# Side-chain substitutions in a minibinder against a Deinococcus cupin

The site on this cupin domain-containing protein from Deinococcus poses a mixed chemical problem. Its strands expose aliphatic and aromatic side chains beside charged groups and polar loops, so a binder must cover the nonpolar surface without stranding polar atoms away from water.

Target sequence: MKHTPSSELPARPAPEDRFTGPVWMQPLTSEVMRVTFTPGARTAWHTHPHGQTLLIVSGSGRAQKRGGPVVSFQAGDIVTVEAGEEHWHGAAPDSVMSHFALQAGQTVWLDKVTDEDYAS

Starting binder sequence: SEQQEELMEEFDRAVDRFIRIQERRVRARGGSPASLEKLRKYKRFLNRLRRIVRRPFREEQEAQQ

Here is the predicted structure of the unmutated complex.
């Protein structure tokens, strides 16, 4: 039996030192990629020198700015992060989540997000 | 490549879908002047992103000529 995924580019796993849980990436350009998070998976804390924009395509997710509350989002939402703003984002605990990410410049990766912070 | 073009088309469809979703939300809220202005800003933002995404791909193809 042959199965051909609907995805147009092969997904590749996200680096385990920068992400918690299984995450898949599909680069479109040097500044744009589609990213898919399994339930509970998330980025480390990080910044982008020119900010980051997430276009949420499917599922539900959550994000947090350093010092702020965890906020939830869903498909159809646009999440914006200002230049230099420390944050993380990922899938909700009970949902796969996929988004396009738009950013320029080198990502500055910080500590991983603990389960306690993820749940807060 | 053919795979990149297909992903770009998926991106374009996502942008169009996001605009339609925002239009529906504005209508459901009665179409206030403030909500209409937010919609206009979102449309401009999303269409600018579409042009930015296509510019790097287009320049790579032309540079290879």
């Amino acid at each position: 039996m042959k199965h051909t995924p609907s995805s147009e580019l092969p997904a590749r796993p996200a680096p385990e030192d920068r992400f918690t849980g299984p995450v898949w990436m599909q680069p479109l350009t040097s500044e744009v990629m589609r990213v898919t998070f399994t339930p509970g998976a998330r980025t480390a804390w990080h910044t982008h020198p020119h900010g980051q924009t997430l276009l949420i395509v499917s599922g539900s997710g959550r994000a947090q700015k350093r010092g702020g509350p965890v906020v939830s989002f869903q498909a159809g939402d646009i999440v914006t992060v200002e230049a230099g703003e420390e944050h993380w984002h990922g899938a909700a605990p009970d949902s796969v989540m996929s988004h396009f990410a738009l950013q320029a410049g080198q990502t500055v990766w910080l500590d991983k997000v603990t389960d306690e912070d993820y749940a807060s | 490549s053919e795979q990149q073009e297909e992903l770009m088309e998926e991106f374009d469809r996502a942008v169009d879908r996001f605009i339609r979703i925002q239009e529906r939300r504005v209508r459901a809220r009665g179409g206030s002047p403030a909500s209409l202005e937010k919609l206009r800003k979102y449309k401009r933002f999303l269409n600018r992103l579409r042009r930015i995404v296509r510019r790097p791909f287009r320049e790579e193809q032309e540079a290879q000529q």

The 65-residue binder presents two helices to this site. All structures and effects on binding described here come from computation rather than experiment. Each design is compared with the parent sequence, meaning the best one found up to that point.

## 1. Position 56

Lysine in place of Pro56, in helix 2, is predicted to stabilize the complex greatly. Proline has no persistent contact, whereas lysine lies against target Thr29. Binder Glu60 also gains a hydrogen bond to target Ser30, although binder Val53 leaves target Leu28. Removing proline may let the helix adopt a more regular shape beside this loop. This design becomes the parent sequence.

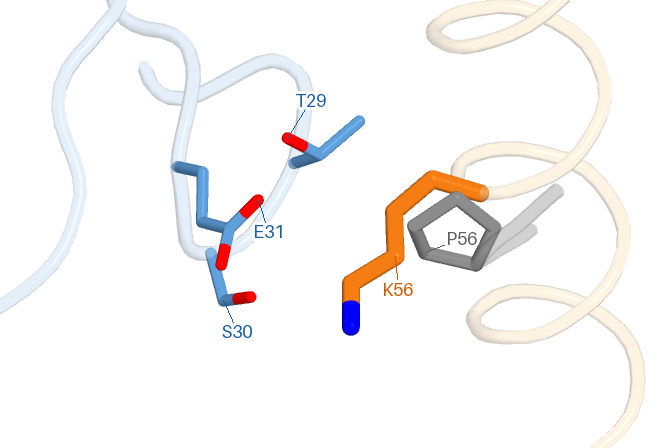
Lysine (orange) in place of Pro56 (gray), with target Thr29, Ser30 and Glu31 (blue). Throughout, dashed lines are the polar contacts of just the one model drawn; the text counts only contacts that most of the models share.

## 2. Positions 18, 57 and 60

With tryptophan in place of Phe18 in helix 1, and valine in place of Phe57 and glutamine in place of Glu60 in helix 2, predicted binding is much weaker. Tryptophan trades target Ile78 for Val57 and hydrogen-bonds to the target Ile56 backbone. The smaller valine loses target Thr29, and glutamine retains only the backbone hydrogen bond to target Ser30. The losses may outweigh the gains, and nothing is carried forward.

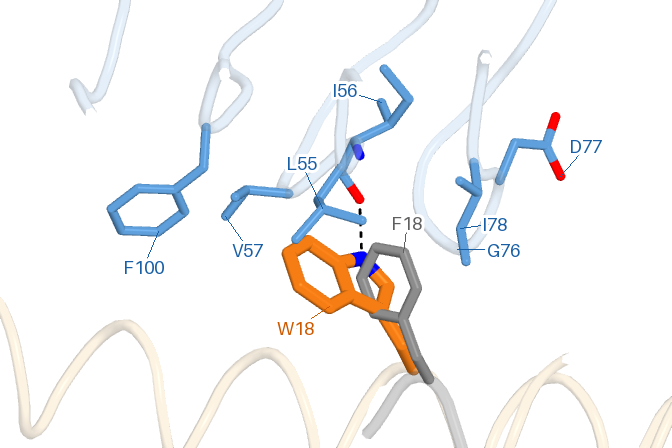
Tryptophan in place of Phe18, with target Leu55, Ile56, Val57, Gly76 and Ile78.

## 3. Positions 10 and 60

Leucine in place of Glu10, in helix 1, together with aspartate in place of Glu60, is predicted to be very damaging. Leucine cannot keep the salt bridge to target Arg34. Aspartate preserves the charge but loses target Thr29 and Ser30, probably because it is shorter. Either loss could contribute, and the parent sequence stands.

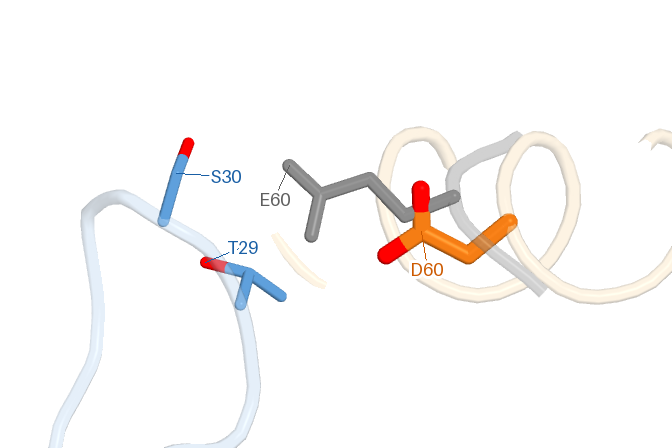
Aspartate in place of Glu60, with target Thr29 and Ser30.

## 4. Positions 3 and 14

For alanine in place of Gln3 and glycine in place of Ala14, both in helix 1, the predicted effect is negative. Position 3 now only grazes target Leu9, and position 14 loses its faint contact with target Val57 and Phe100. Glycine may also loosen the helix. Neither substitution is kept.

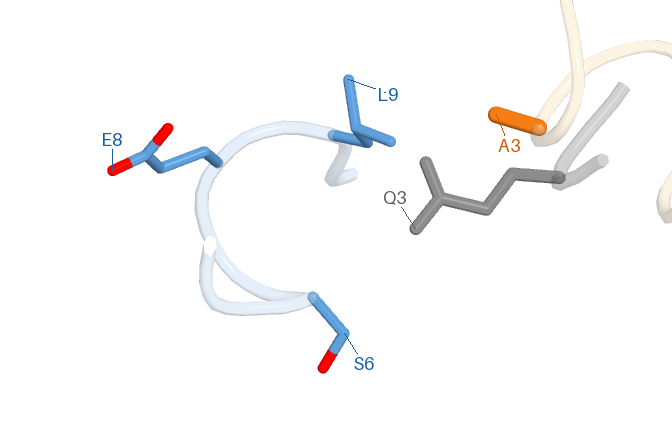
Alanine in place of Gln3, with target Ser6, Glu8 and Leu9.

## 5. Positions 18 and 52

Alanine in place of Phe18 and arginine in place of Ile52 give stronger predicted binding. The ring's packing against target Leu55, Ile56, Gly76 and Ile78 largely disappears, while position 52, in helix 2, has no lasting contact before or after. Binder Ile21 newly reaches target Ala75, binder Phe45 target Thr53, and binder Gln3 target Pro10, though some other contacts lapse. Removing bulk may let the helices settle differently, but neither substitution is isolated. Both enter the parent sequence.

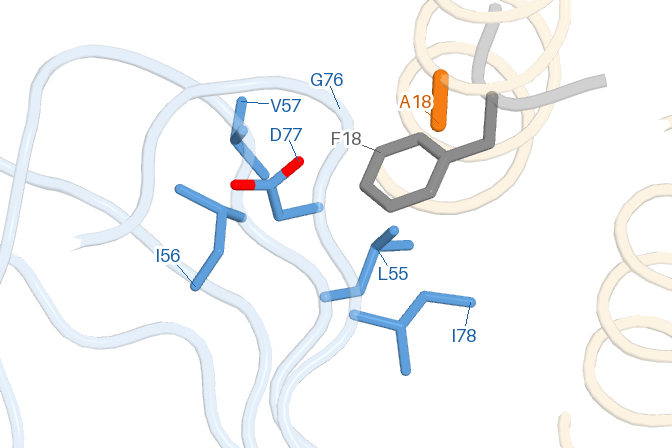
Alanine in place of Phe18, with target Leu55, Ile56, Gly76 and Ile78.

## 6. Positions 8, 22 and 42

Lysine in place of Met8 and asparagine in place of Gln22 in helix 1, with histidine in place of Tyr42 in helix 2, leave predicted binding about the same. Contact between position 8 and target Leu28 fades. Positions 22 and 42 lose their hydrogen bonds to the target Gly76 backbone, though histidine still meets target Ile78. A new contact between binder Leu7 and target Arg34 may compensate. The parent sequence is retained.

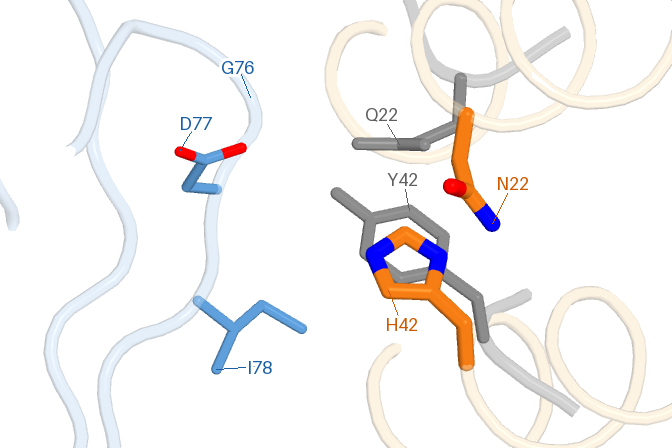
Histidine in place of Tyr42 and asparagine in place of Gln22, with target Gly76, Asp77 and Ile78.

## 7. Position 57

Tyrosine in place of Phe57 is predicted to be tolerated, with no clear benefit. Either ring rests on target Leu28 and Thr29, suggesting room for the hydroxyl. Elsewhere, binder Leu7 gains target Arg34, and binder Arg25 loses its hydrogen bond to the target Ala75 backbone. The parent sequence is unchanged.

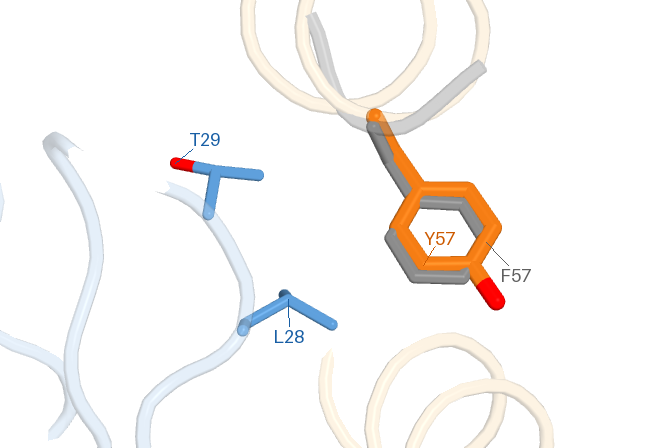
Tyrosine in place of Phe57, with target Leu28 and Thr29.

## 8. Positions 17, 56 and 60

Glycine in place of Arg17, arginine in place of Lys56 and lysine in place of Glu60 are together predicted to destabilize the complex. Arginine forms a salt bridge with target Glu31, but position 60 exchanges target Thr29 and Ser30 for a hydrogen bond to the target Leu28 backbone. Glycine gives up a marginal contact with target Val57 and may make helix 1 more flexible. The new ion pair apparently cannot offset these changes, and the design is set aside.

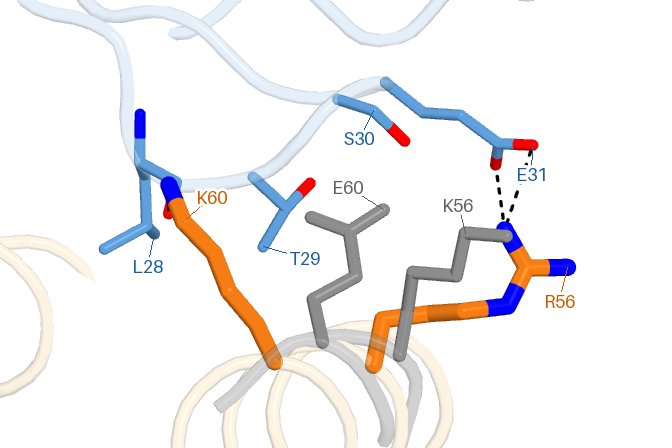
Lysine in place of Glu60 and arginine in place of Lys56, with target Leu28 through Glu31.

## 9. Position 49

With isoleucine in place of Leu49, in helix 2, the predicted effect is neutral. Leucine sits against target Leu102, whereas its isomer only brushes target Thr53 and Leu102. Exact shape seems to matter little between these nonpolar side chains. The parent sequence keeps leucine.

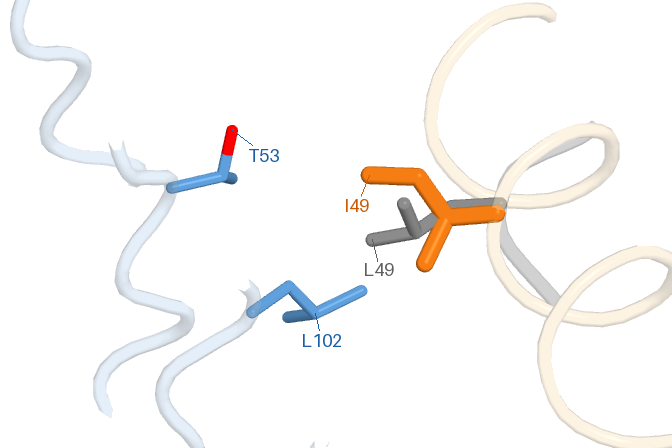
Isoleucine in place of Leu49, with target Thr53 and Leu102.

## 10. Positions 10, 11 and 25

Helix 1 receives glutamine in place of Glu10, isoleucine in place of Phe11 and serine in place of Arg25, and predicted binding is far weaker. In the parent sequence, Phe11 covers target Leu28 and Phe100, while the glutamate and arginine pair with target Arg34 and Asp77, respectively. The variant cannot be placed reliably on the target, so its contacts are unknown. Losing the ring and both charges may remove too much anchorage. The design is discarded.

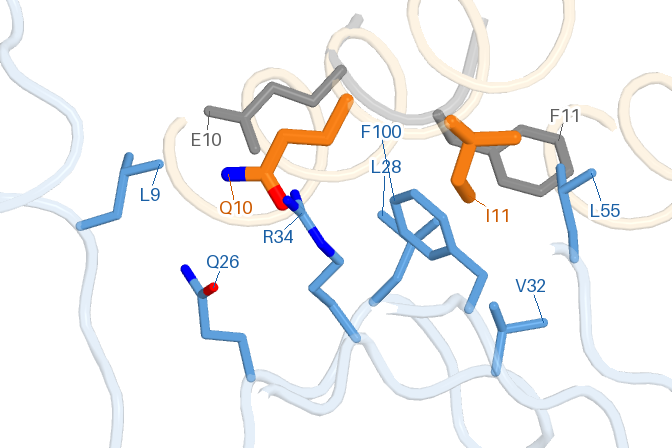
Glutamine in place of Glu10 and isoleucine in place of Phe11, overlaid on the parent pose, with target Leu28, Arg34 and Phe100.

## 11. Positions 49 and 53

Isoleucine in place of Leu49, combined with glycine in place of Val53 one turn along helix 2, is predicted to be damaging. Isoleucine contacts target Thr53 and Leu102, but glycine scarcely reaches target Val32, on which valine rests. Because the isoleucine alone is neutral in design 9, glycine is the likely cause, perhaps through lost packing and a less stable helix. Neither substitution is adopted.

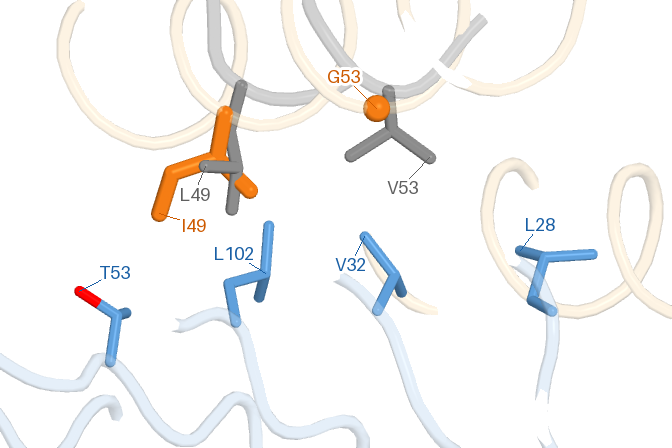
Glycine in place of Val53 and isoleucine in place of Leu49, with target Leu28, Val32, Thr53 and Leu102.

## 12. Positions 2, 7 and 21

Tryptophan in place of Glu2, serine in place of Leu7 and tyrosine in place of Ile21, all in helix 1, have a strongly negative predicted effect. Position 2 stays out of the interface. Serine meets target Leu9 but abandons target Gln26, Leu28 and Phe100. Tyrosine hydrogen-bonds to target Gln74 instead of covering Ala75 and Gly76, and binder Gln22 and Arg25 lose their polar links. Both ends of the helix thus appear less well seated, and the parent sequence stands.

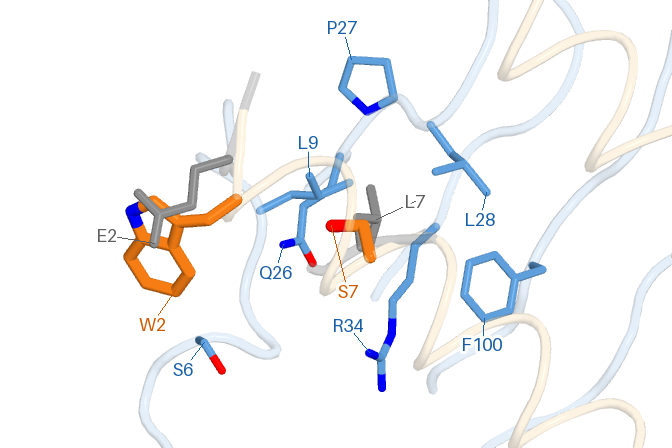
Serine in place of Leu7 and tryptophan in place of Glu2, with target Leu9, Gln26, Leu28 and Phe100.

## 13. Positions 42, 49 and 57

When helix 2 carries histidine in place of Tyr42, isoleucine in place of Leu49 and tyrosine in place of Phe57, predicted binding is essentially unchanged. Histidine loses target Gly76 and Ile78, isoleucine makes only light contact, and tyrosine preserves the packing on target Leu28 and Thr29. As in design 6, the contacts of binder Tyr42 seem dispensable. This design is not carried forward.

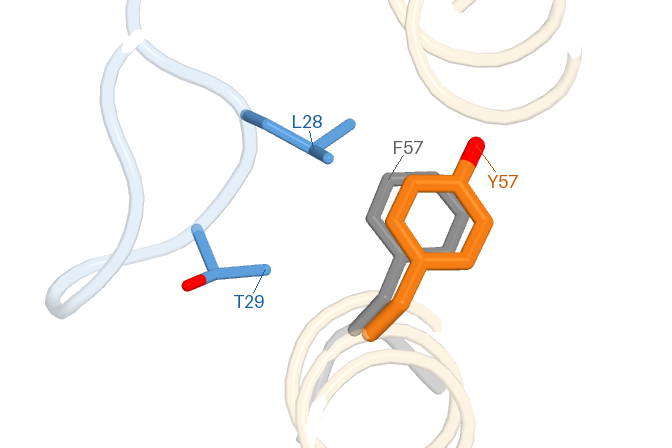
Tyrosine in place of Phe57, beside target Leu28 and Thr29.

## 14. Position 11

Proline in place of Phe11 is predicted to destabilize the complex severely. No trustworthy bound arrangement emerges. Proline removes the ring that covers target Leu28 and Phe100, and it lacks the amide hydrogen needed within a helix. Lost packing and helix distortion are both plausible and cannot be separated here. Phenylalanine stays.

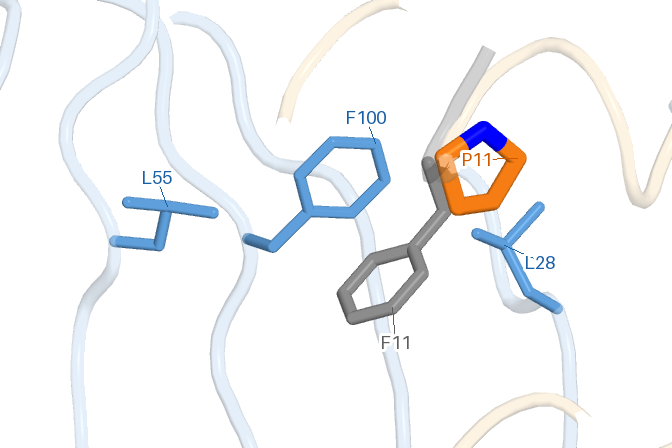
Proline in place of Phe11, with target Leu28, Leu55 and Phe100.

## 15. Positions 25 and 60

Alanine in place of Arg25 and methionine in place of Glu60 make predicted binding much weaker. Alanine forfeits the salt bridge to target Asp77 and the hydrogen bond to the target Ala75 backbone, and binder Ile21 and Gln22 also disengage. Methionine touches target Thr29 but no longer bonds to Ser30. Losing polar attachments at both edges of the site probably explains the result. Neither substitution is kept.

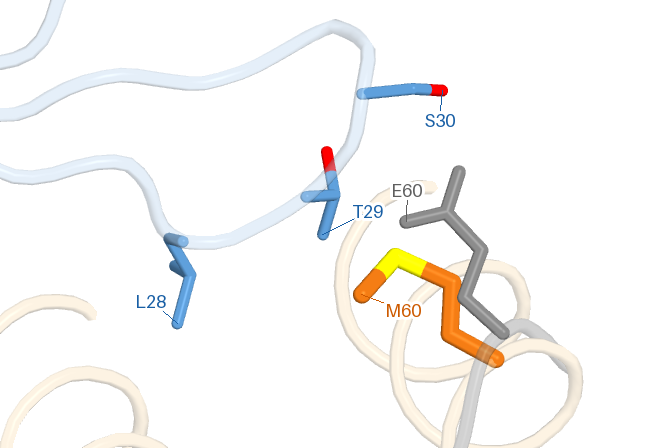
Methionine in place of Glu60, with target Leu28, Thr29 and Ser30.

## 16. Positions 10, 45 and 46

Aspartate in place of Glu10, with methionine in place of Phe45 and alanine in place of Leu46 in helix 2, is predicted to be advantageous. Aspartate loses the salt bridge to target Arg34, methionine keeps target Ile78 but not Thr53, and alanine retains little contact with target Ile78. The gains lie elsewhere: binder Leu49 reaches target Thr53, binder Val53 reaches target Leu102, and binder Lys56 forms a salt bridge with target Glu31. Smaller side chains may collectively let helix 2 fit more closely. All three join the parent sequence.

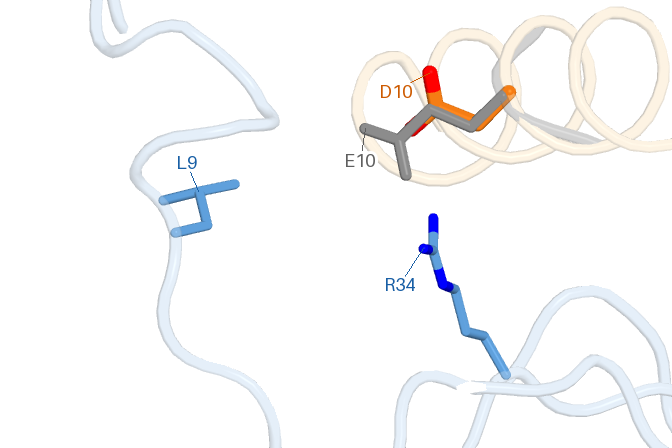
Aspartate in place of Glu10, with target Leu9 and Arg34.

## 17. Positions 7, 15 and 60

For isoleucine in place of Leu7, isoleucine in place of Val15 and leucine in place of Glu60, the predicted effect is strongly negative. Position 15, in helix 1, packs more fully against target Leu55. Position 7, however, keeps target Leu28 while losing Gln26, Arg34 and Phe100, and the nonpolar leucine at 60 loses the hydrogen bonds to target Ser30. Either deficit could dominate, and the design is dropped.

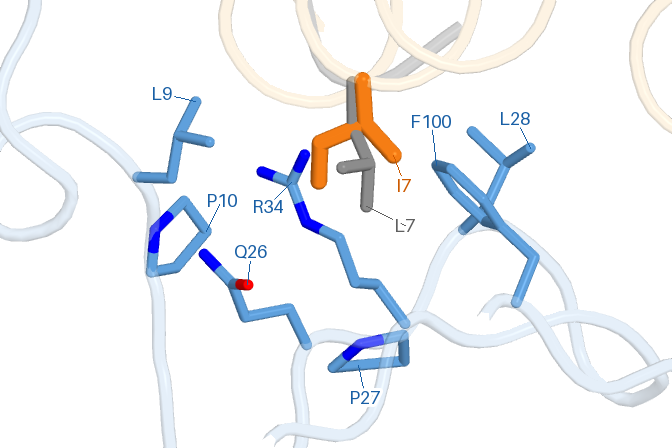
Isoleucine in place of Leu7, with target Gln26, Leu28, Arg34 and Phe100.

## 18. Positions 3, 15 and 22

Glutamate in place of Gln3, isoleucine in place of Val15 and asparagine in place of Gln22 are predicted to make little difference. Glutamate maintains contact with target Leu9, and asparagine maintains the hydrogen bond to the target Gly76 backbone. Isoleucine's fuller contact with target Leu55 brings no evident net gain. The parent sequence remains as it is.

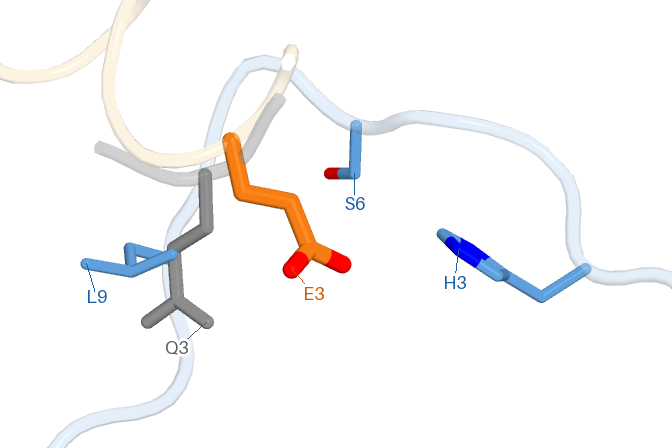
Glutamate in place of Gln3, with target His3, Ser6 and Leu9.

## 19. Positions 4, 22 and 57

Leucine in place of Gln4, asparagine in place of Gln22 and tyrosine in place of Phe57 are predicted to stabilize the complex. Early in helix 1, leucine settles against target Leu28, which glutamine hardly reaches, and binder Gln3 regains target Pro10. Asparagine and tyrosine preserve existing contacts and appear in earlier neutral designs. The added nonpolar packing is therefore a plausible explanation, although leucine is never tested alone. All three are carried forward.

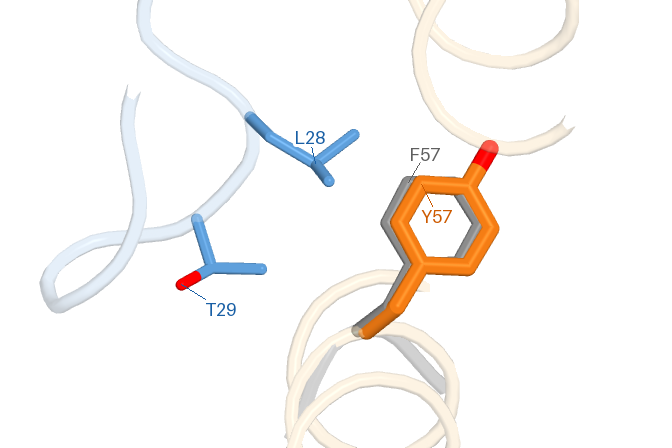
Tyrosine in place of Phe57, next to target Leu28 and Thr29.

## What the predictions favor

Design 19 is the best overall, with far stronger predicted binding than the starting binder. Its substituted residues are Leu4, Asp10, Ala18, Asn22, Met45, Ala46, Arg52, Lys56 and Tyr57.

Final binder sequence: SEQLEELMEDFDRAVDRAIRINERRVRARGGSPASLEKLRKYKRMANRLRRRVRRKYREEQEAQQ

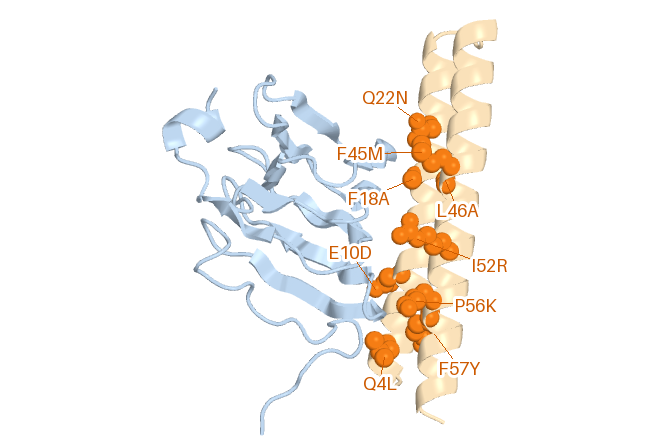
The final complex, with the target pale blue, the binder pale orange and side chains that differ from the start as orange spheres.

The predictions favor a nonpolar center with polar attachments at its edges. Binder Leu4, Leu7 and Phe11 cover the target's Leu28 and Phe100 patch, assisted by phenylalanine or tyrosine at binder position 57. Leucine or isoleucine at 49 and valine at 53 suit the surface around target Val32 and Leu102. More bulk is not always useful, since designs with smaller residues at binder positions 18, 45 and 46 are favored.

At one edge, lysine is much preferred to proline at binder position 56, and binder Glu60 has the reach and chemistry to hydrogen-bond with target Ser30. At the other, binder Arg25 pairs with target Asp77. Every design that replaces binder Leu7, Arg25 or Glu60 has weaker predicted binding, although each carries other substitutions too. By contrast, the salt bridge to target Arg34 and the contacts of binder Tyr42 appear expendable.

The predictions argue against proline or glycine in the contacting helices, against stripping nonpolar cover from target Leu28 and Phe100, and against shortening, neutralizing or reversing the charge of the binder's side chain at position 60.